The starting design is an antibody Fv set against a helical face of a glutaredoxin domain-containing protein from Eubacteriales. Every structure and every effect on binding described here is a computed estimate, with no measurement behind it.

Target sequence: MKVIMYGTLICEDCVEALKVLEEKKIDVDFRDFNEKTENIKGFLKYRDELAMFDEIKKENKIGIPCFVLEDETITLDVEEVMKKAECE

Starting design: VH: EVQLVESGGGLVQPGGSLRLSCVASGFTFSSYSMNWVRQAPGKGLEWLSYIYKSGGLTYYADSVKGRFTISRDNAKNSMYLQMNSLRAEDTAVYYCVRNQSYTPNQQNTSGLGSWGQGTLVTVSS VL: DIVMTQSPLSLPVTPGEPASISCRSSQSVLLYILDQLDWYLQKPGQSPQLLIYLASKRASGVPDRFSGSGSGTDFTLKISRVEAEDVGVYYCMQNTLPLTFGQGTRLEIK

Backbone model:
Amino acid sequence: MKVIMYGTLICEDCVEALKVLEEKKIDVDFRDFNEKTENIKGFLKYRDELAMFDEIKKENKIGIPCFVLEDETITLDVEEVMKKAECE
Amino acid sequence: EVQLVESGGGLVQPGGSLRLSCVASGFTFSSYSMNWVRQAPGKGLEWLSYIYKSGGLTYYADSVKGRFTISRDNAKNSMYLQMNSLRAEDTAVYYCVRNQSYTPNQQNTSGLGSWGQGTLVTVSS
Amino acid sequence: DIVMTQSPLSLPVTPGEPASISCRSSQSVLLYILDQLDWYLQKPGQSPQLLIYLASKRASGVPDRFSGSGSGTDFTLKISRVEAEDVGVYYCMQNTLPLTFGQGTRLEIK
Repeated sequence: MKVIMYGTLICEDCVEALKVLEEKKIDVDFRDFNEKTENIKGFLKYRDELAMFDEIKKENKIGIPCFVLEDETITLDVEEVMKKAECE
Repeated sequence: EVQLVESGGGLVQPGGSLRLSCVASGFTFSSYSMNWVRQAPGKGLEWLSYIYKSGGLTYYADSVKGRFTISRDNAKNSMYLQMNSLRAEDTAVYYCVRNQSYTPNQQNTSGLGSWGQGTLVTVSS
Repeated sequence: DIVMTQSPLSLPVTPGEPASISCRSSQSVLLYILDQLDWYLQKPGQSPQLLIYLASKRASGVPDRFSGSGSGTDFTLKISRVEAEDVGVYYCMQNTLPLTFGQGTRLEIK
């Protein structure tokens, strides 16, 4: 199973997510904000458009790690990624 | 002040069961992943189990997989280790340990930053 | 599981001398650019305490005489001038799941 993760290695939740995903041998396409601005822009298209980020914005949070699954489901919850991986 | 207090240790026969508890205070418990680590008398440290901050993801060392179950109750600021089918080699001090995944000044940190004082489990006939 | 091997296992030191402890992993502990390697000290009669994380970063309150270095599979903890309070057992640990510790290095004043 392959998953896109938007985030940064400065974010401790992102690093923890990478650890749990790597232990399960999930193929992570890490879109690191520190690597190139296209990764930030790719994330912002979701953050600026989707209602799931409304409370994130009110709380002055970024909304990372952000996962995009193969079925195009978008979640902030690494547990949801893990549940999908159980079907492999 | 971060505090982790283990309890539930004691003497048990081989094949028996024990349930360890860890009560946390001084931090937002539900924001941190937790671990159990043990140390047999006169021996080194052995990681046993990890539980994600929500309680929904768990991992175990091969030495305890299938016999031990980690759990947490975030409403009670508590973590547990259910130990079944105990063996003499399970005799150790058991530590409750918090992952250091965040600091008050938002610096990126990691590692096992807070440890309880431990509870002794003795498995002997 | 990743095996962590420490050297030496016993390290007698005269106060004021430097000390160095080696830790090797059976495979890389690199998570992207982050070396998932920690150092812990267990003083006599105490619980372990974190000294170094991410190979080289000192935990809060750790004196600057402690330094960590290395990358990938080979790591070193150095104490520039050993003090009496540094006595104890030093453990390296790799911080990927499942976590694994080295066997420990006992530092003693001779």

Residues of the binder's heavy and light chains carry the prefixes H: and L:, and are numbered sequentially along each chain rather than by an antibody convention. Residues without a prefix belong to the target.

The binder straddles the helix running from E12 to K24. On one side, H:S33 and H:Y50 hydrogen-bond to E16, H:K53 forms a salt bridge with D13, and CDR-H2 extends to V78, E79 and M82 on another helix. On the other side, CDR-L1 covers the hydrophobic L9, V15, L18 and F30. Between them, L:Q36 and L:N95 hydrogen-bond to K19, and L:L97 rests on V20 and E23, while CDR-H3 meets I10 and E12. Each mutant is compared with the reference, the best design up to that point, which is initially the starting design.

The first mutant changes Y to S at position H:102 in CDR-H3. The tyrosine lies against E12 and hydrogen-bonds to it through the backbone. With serine in its place, the complex is predicted to be about as stable as before, and the reference stays. The backbone bond survives, and a side-chain hydrogen bond to E12 replaces the packing of the ring, apparently an even trade.

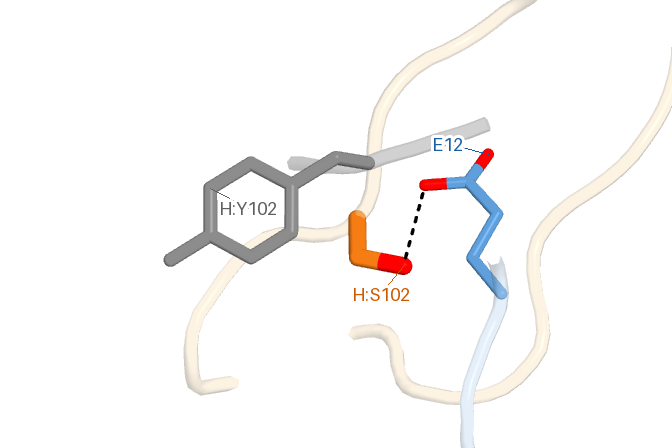
Y to S at H:102 beside E12, with the old side chain in gray, the new one in orange and target residues in blue. Here and below, any dashes link polar atoms that lie close in one sampled model; the text follows the consensus of the predictions, so the two can differ.

The next substitution is S to D at position H:33, where the CDR-H1 serine hydrogen-bonds to E16. Predicted affinity is severely compromised, and the change is dropped. The model finds no dependable placement for the complex, so new contacts cannot be described. A likely cause is that aspartate puts a negative charge where a neutral hydroxyl faced the glutamate.

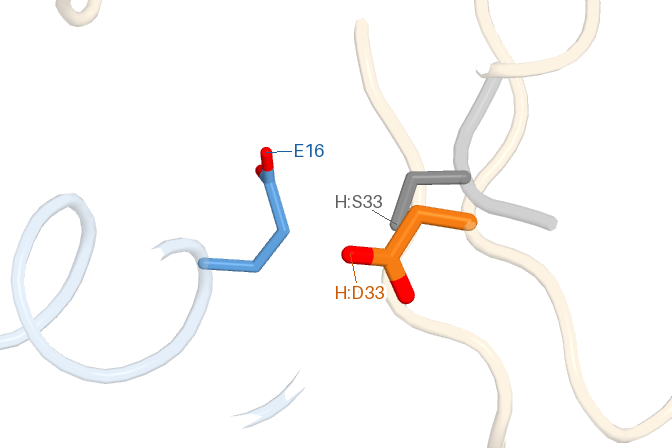
S to D at H:33, shown with E16.

A double mutant combines Y to T at position H:52 with N to Y at position L:95. The CDR-H2 tyrosine packs against E16, V78 and E79, and the CDR-L3 asparagine bonds to K19 through both backbone and side chain. The result is far poorer predicted binding, and neither change is kept. The binding arrangement is too uncertain to inspect. Losing a broad ring or crowding the lysine could each be responsible, and this mutant cannot separate them.

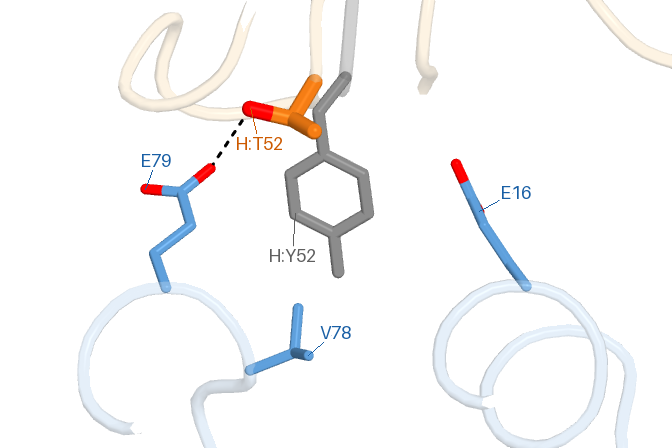
Y to T at H:52, shown with E16, V78 and E79.

In CDR-L1, I to T at position L:33 replaces a side chain that packs against the loop residue L9. Modelled binding improves, and this mutant becomes the reference. Threonine only grazes L9, so the contacts do not explain the gain. A smaller, less hydrophobic residue may simply suit this edge of the interface.

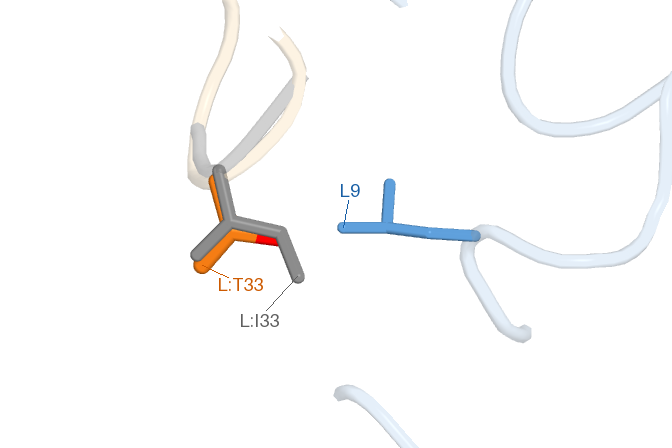
I to T at L:33, shown with L9.

Nearby, L to D at position L:31 alters a leucine lying across L18, K19 and E22. The modelled interface is much less stable, and the substitution is discarded. Aspartate sits close to the like-charged E22. H:Y59 gains a hydrogen bond to the V20 backbone, but the packing of L:Q36 on K19 and a backbone bond from H:G56 to E79 disappear. Repulsion probably compounds the loss of a well-fitting nonpolar side chain.

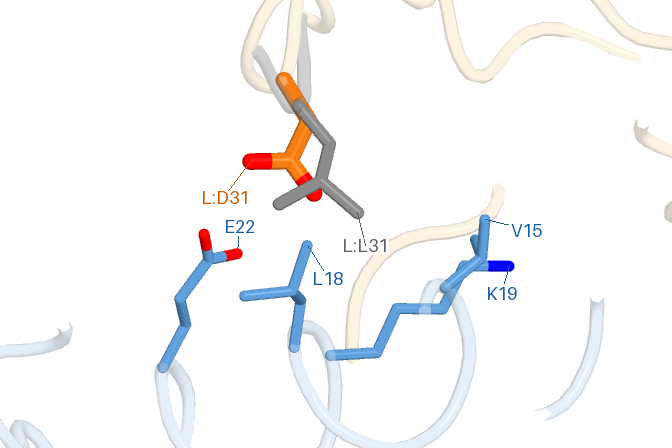
L to D at L:31, shown with V15, L18, K19 and E22.

Another mutant pairs S to W at position H:33, the partner of E16, with Y to F at position L:32, which rests on L18 and F30. The prediction suggests that the pair hurts binding, so the reference stands. Phenylalanine keeps the tyrosine's contacts, while tryptophan packs on E16 and V20 in place of the hydrogen bond. CDR-H2 rearranges: H:Y52 leaves E16 for D77, H:L57 reaches V78, and H:G56 loses its bond to E79. The bulky tryptophan is the more natural suspect, although neither change is tested alone.

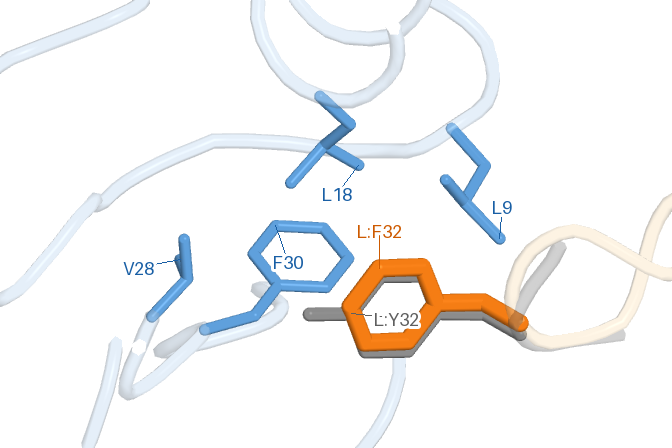
Y to F at L:32, shown with L9, L18, V28 and F30.

The substitution N to D at position H:99 concerns a CDR-H3 residue that only brushes E16. Once the binder acquires it, the complex is expected to be more stable, and the mutant becomes the reference. The aspartate lies near E16, which would ordinarily be unfavorable, but a backbone hydrogen bond appears between H:S110 and E12. An adjustment of the loop may outweigh the repulsion; the aspartate's own contacts do not account for the improvement.

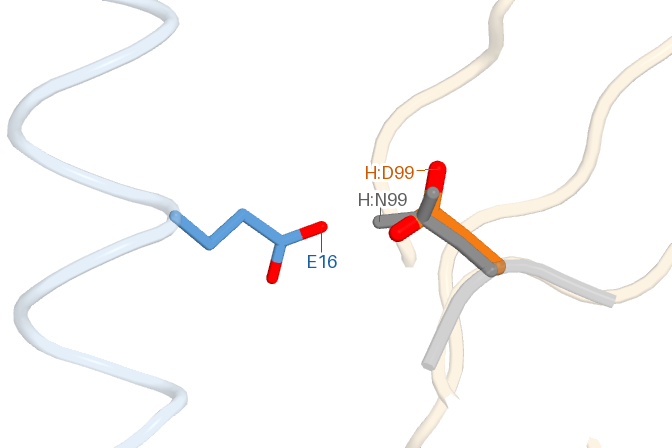
N to D at H:99, shown with E16.

With Y to E at position L:32, the ring covering L18 and F30 gives way to an acid. Computed affinity falls, and tyrosine is retained. Glutamate still reaches F30, but packs on L9 instead of L18. A carboxylate is probably a poor cover for this hydrophobic patch, since it must shed water without gaining a charged partner.

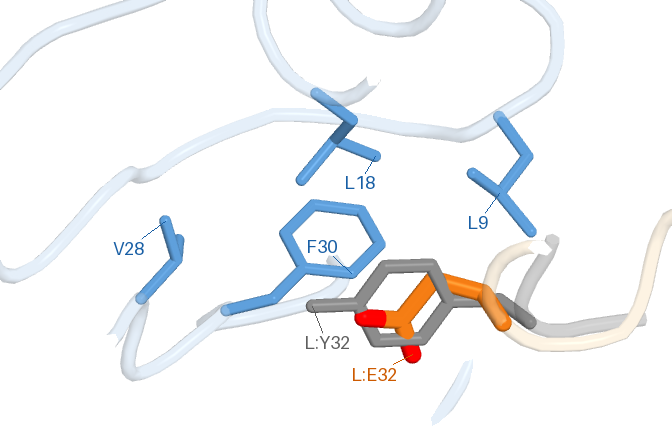
Y to E at L:32, shown with L9, L18, V28 and F30.

In CDR-H3, P to L at position H:104 replaces a proline that has no persistent contact with the target. Predicted binding is poorer, and the proline stays. Leucine makes no lasting contact either, so the interface offers no direct explanation. Proline restricts the backbone and may help hold the loop in a useful shape.

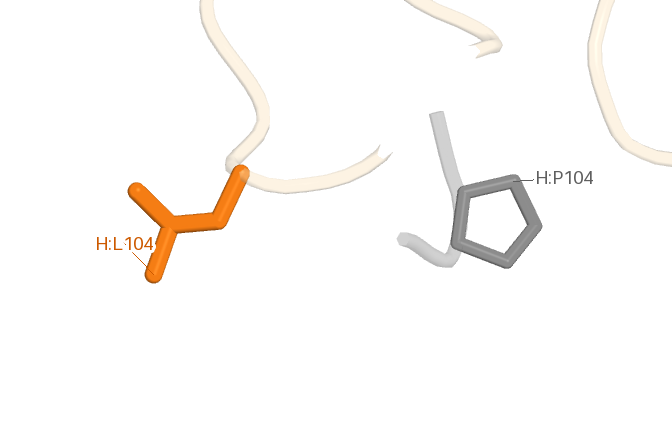
P to L at H:104, with the old binder overlaid on the new pose and no target residue near enough to draw.

The same loop then receives N to Q at position H:105 and G to D at position H:111. Neither original residue touches the target consistently. Binding improves in the model, and both substitutions pass into the new reference. The glutamine just reaches I10, and the new aspartate has no stable contact. Elsewhere, H:D99 forms a salt bridge with K19, H:K53 forms one with E16, and H:Y52 gains packing on E79. H:Y50 releases E16 and V20, and H:Y59 also leaves V20. The binder seems to settle into better charge pairing, an indirect effect that cannot be assigned to either substitution alone.

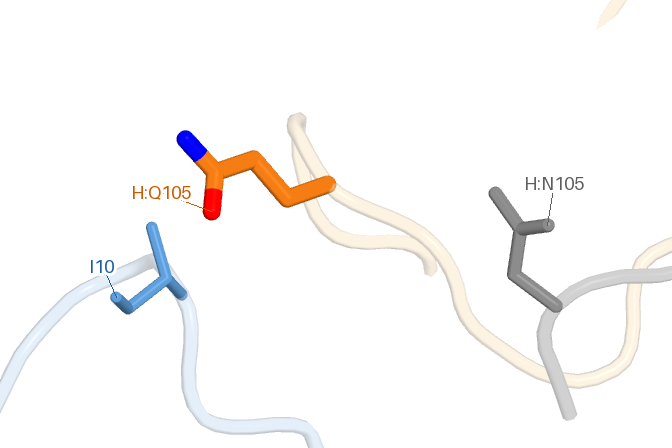
N to Q at H:105 near I10, with the old binder overlaid on the new pose.

In CDR-H2, L to M at position H:57 changes a residue packed against E79 and M82. The modelled interface is about as stable as before, and leucine is kept. Methionine holds M82 and exchanges E79 for V20, while H:Y52 also loses its packing on E79. Either nonpolar side chain appears able to cover this surface.

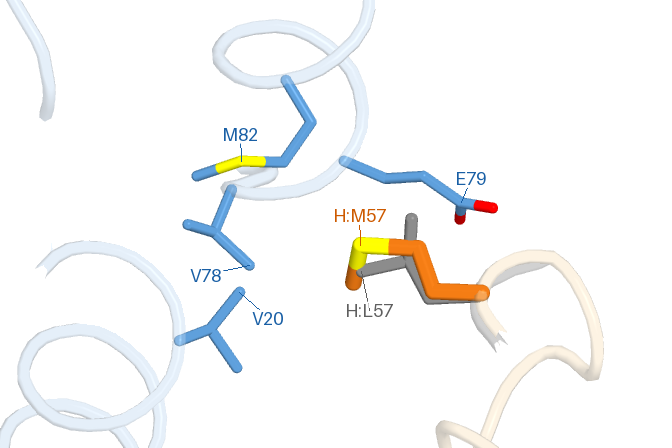
L to M at H:57, shown with V20, V78, E79 and M82.

The substitution Y to G at position H:32 removes a CDR-H1 ring that makes only glancing contact with E12. It seems not to matter for predicted binding, and the reference is unchanged. Glycine has no regular contact with the target, and H:P104 loses the contact it makes with I10 in the current reference. The ring evidently offers the interface little.

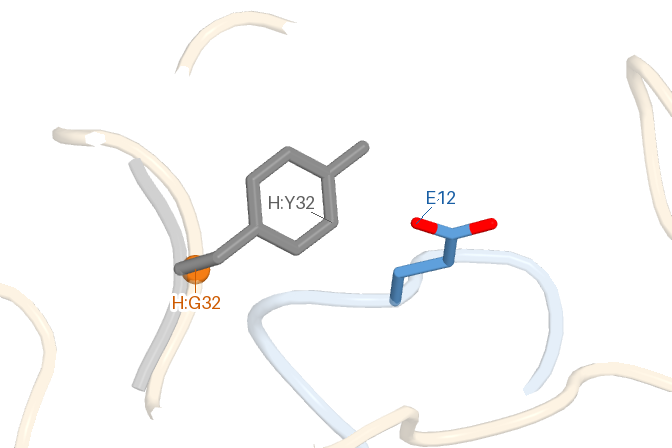
Y to G at H:32, shown with E12.

Next comes S to Y at position H:101. In the reference, this CDR-H3 serine nestles against V15 and E16 and hydrogen-bonds to K19. With tyrosine, the complex is predicted to be less stable, so serine remains. The ring packs on E12, V15 and E16 and hydrogen-bonds to E16, and H:D99 no longer lies close to that glutamate. The bond from this position to K19 is gone, however. A small hydroxyl serving the lysine seems more valuable here than extra surface.

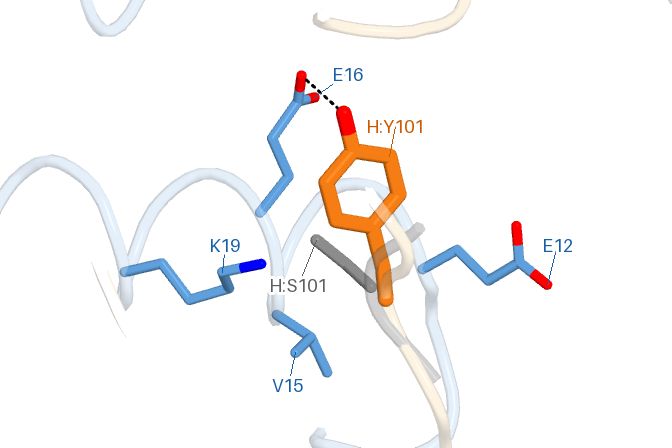
S to Y at H:101, shown with E12, V15, E16 and K19.

The mutant with S to G at position H:33 removes the hydroxyl that bonds to E16. Expected affinity is essentially unaltered, and the change is not adopted. Glycine scarcely meets E16, H:L57 leaves E79 and H:P104 leaves I10, while H:D99 loses its unfavorable closeness to E16. The hydrogen bond thus appears dispensable in this reference. Taken with the aspartate and tryptophan mutants, this suggests that the site chiefly needs something small and uncharged.

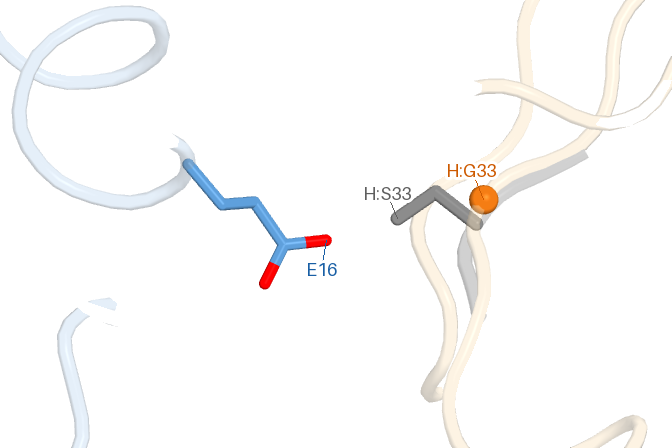
S to G at H:33, shown with E16.

With Y to R at position L:32, a long basic side chain replaces the ring on L18 and F30. Predicted binding is about the same, and tyrosine stays. Arginine preserves both contacts and adds a hydrogen bond to the V28 backbone, while H:P104 slips off I10. Its hydrocarbon stem and flat tip can probably cover the patch in a way the shorter glutamate cannot, so an aromatic ring seems optional.

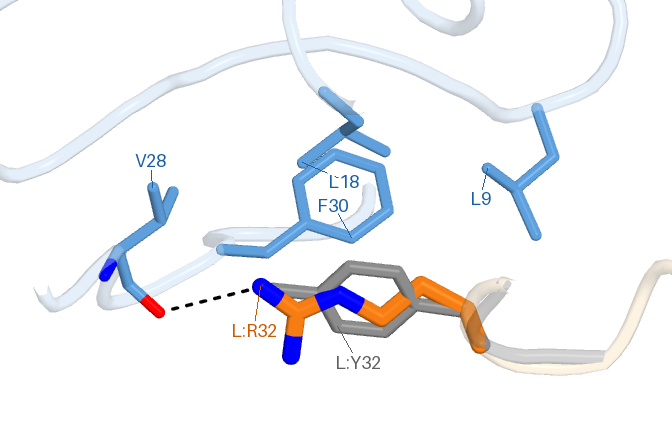
Y to R at L:32, shown with L9, L18, V28 and F30.

The substitution L to Y at position L:31 enlarges a residue that now packs against L18 and K19. Binding worsens in the model, and leucine is retained. Tyrosine finds no settled contact with the target. H:Y50 gains packing on V20 and L:L97 on K19, but H:Q100 and H:S101 lose their hydrogen bonds to K19, and H:P104 leaves I10. Since aspartate also fares poorly here, both the shape and the nonpolar character of leucine seem to count.

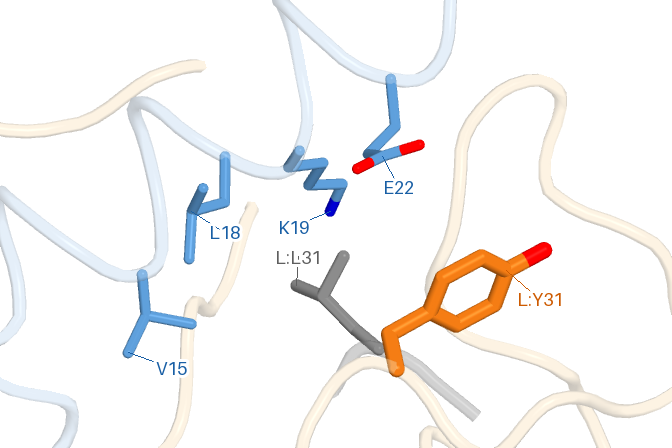
L to Y at L:31, shown with V15, L18, K19 and E22.

Further along that loop, T to G at position L:33 deletes a side chain that only skims L9. The computed interface is roughly as stable as before, and threonine remains. Glycine makes no sustained contact, the neighboring L:Y32 takes up packing on L9, and H:P104 loses I10. This fits the idea that the earlier gain comes from removing isoleucine rather than from anything specific to threonine.

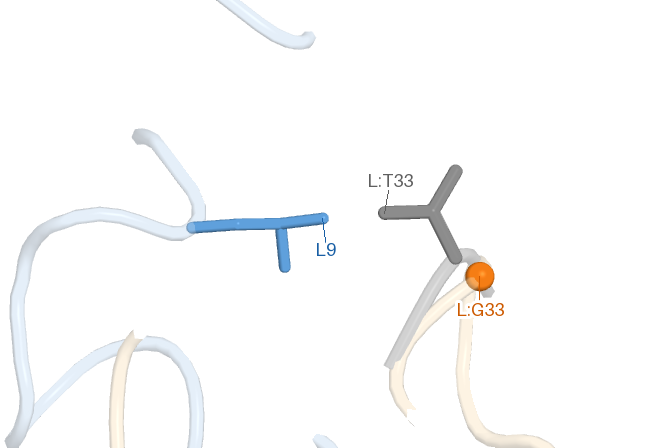
T to G at L:33, shown with L9.

A CDR-H2 mutant combines Y to V at position H:52 with K to H at position H:53. The tyrosine spans E16, V20, V78 and E79, and the lysine forms salt bridges with D13 and E16. The pair appears to hurt predicted binding and is not kept. Valine retains only a faint contact with E79, and histidine one with E16. H:Q100 also loses its backbone bond to K19, and H:P104 its packing on I10. Reduced packing and lost charge pairing are both plausible causes, and their shares cannot be separated.

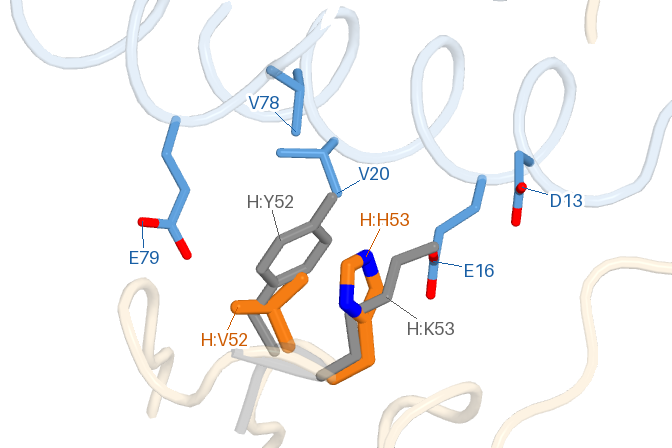
Y to V at H:52 and K to H at H:53, shown with D13, E16, V20, V78 and E79.

The best design overall carries I to T at position L:33, N to D at position H:99, N to Q at position H:105 and G to D at position H:111. It is predicted to bind far better than the starting design, and its interface is modelled with confidence.

Final design: VH: EVQLVESGGGLVQPGGSLRLSCVASGFTFSSYSMNWVRQAPGKGLEWLSYIYKSGGLTYYADSVKGRFTISRDNAKNSMYLQMNSLRAEDTAVYYCVRDQSYTPQQQNTSDLGSWGQGTLVTVSS VL: DIVMTQSPLSLPVTPGEPASISCRSSQSVLLYTLDQLDWYLQKPGQSPQLLIYLASKRASGVPDRFSGSGSGTDFTLKISRVEAEDVGVYYCMQNTLPLTFGQGTRLEIK

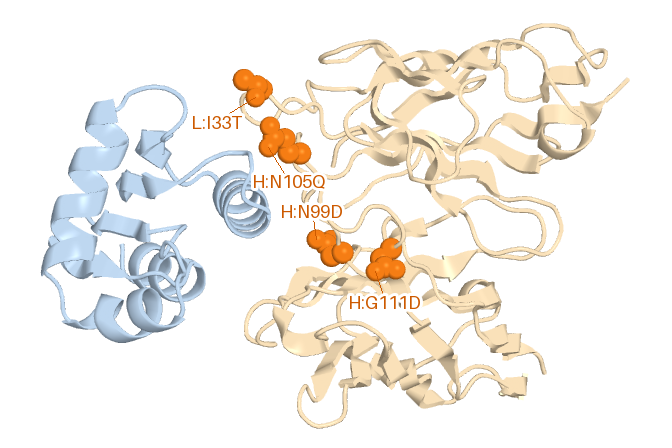
The whole final complex, with the target in pale blue, the binder in pale orange and side chains that differ from the start as orange spheres.

For this target, the predictions favor a binder that surrounds K19 with polar partners: an acid at H:99, a small hydroxyl at H:101, the backbone of H:Q100 and an asparagine at L:95. On the acidic side of the helix, they favor a small, uncharged residue at H:33. The best model also pairs a lysine at H:53 with D13 and E16 and uses a broad ring at H:52 to bridge the helices, although these two positions, like L:95, are tested only in double mutants. Leucine or methionine serves at H:57 against M82.

Over the hydrophobic patch, the predictions favor leucine at L:31, tyrosine or arginine at L:32, and threonine or glycine at L:33, with L:L34 covering L9 and V15. In CDR-H3, H:T103 lies along L9 through E12 and H:Q106 bonds to E12. Proline at H:104 and the pairing of H:Q105 with H:D111 are preferred, possibly for their effect on loop shape. The changes to avoid are acids at H:33, L:31 and L:32, bulky rings at L:31, H:101 and probably H:33, and those that cost K19 its hydrogen bonds.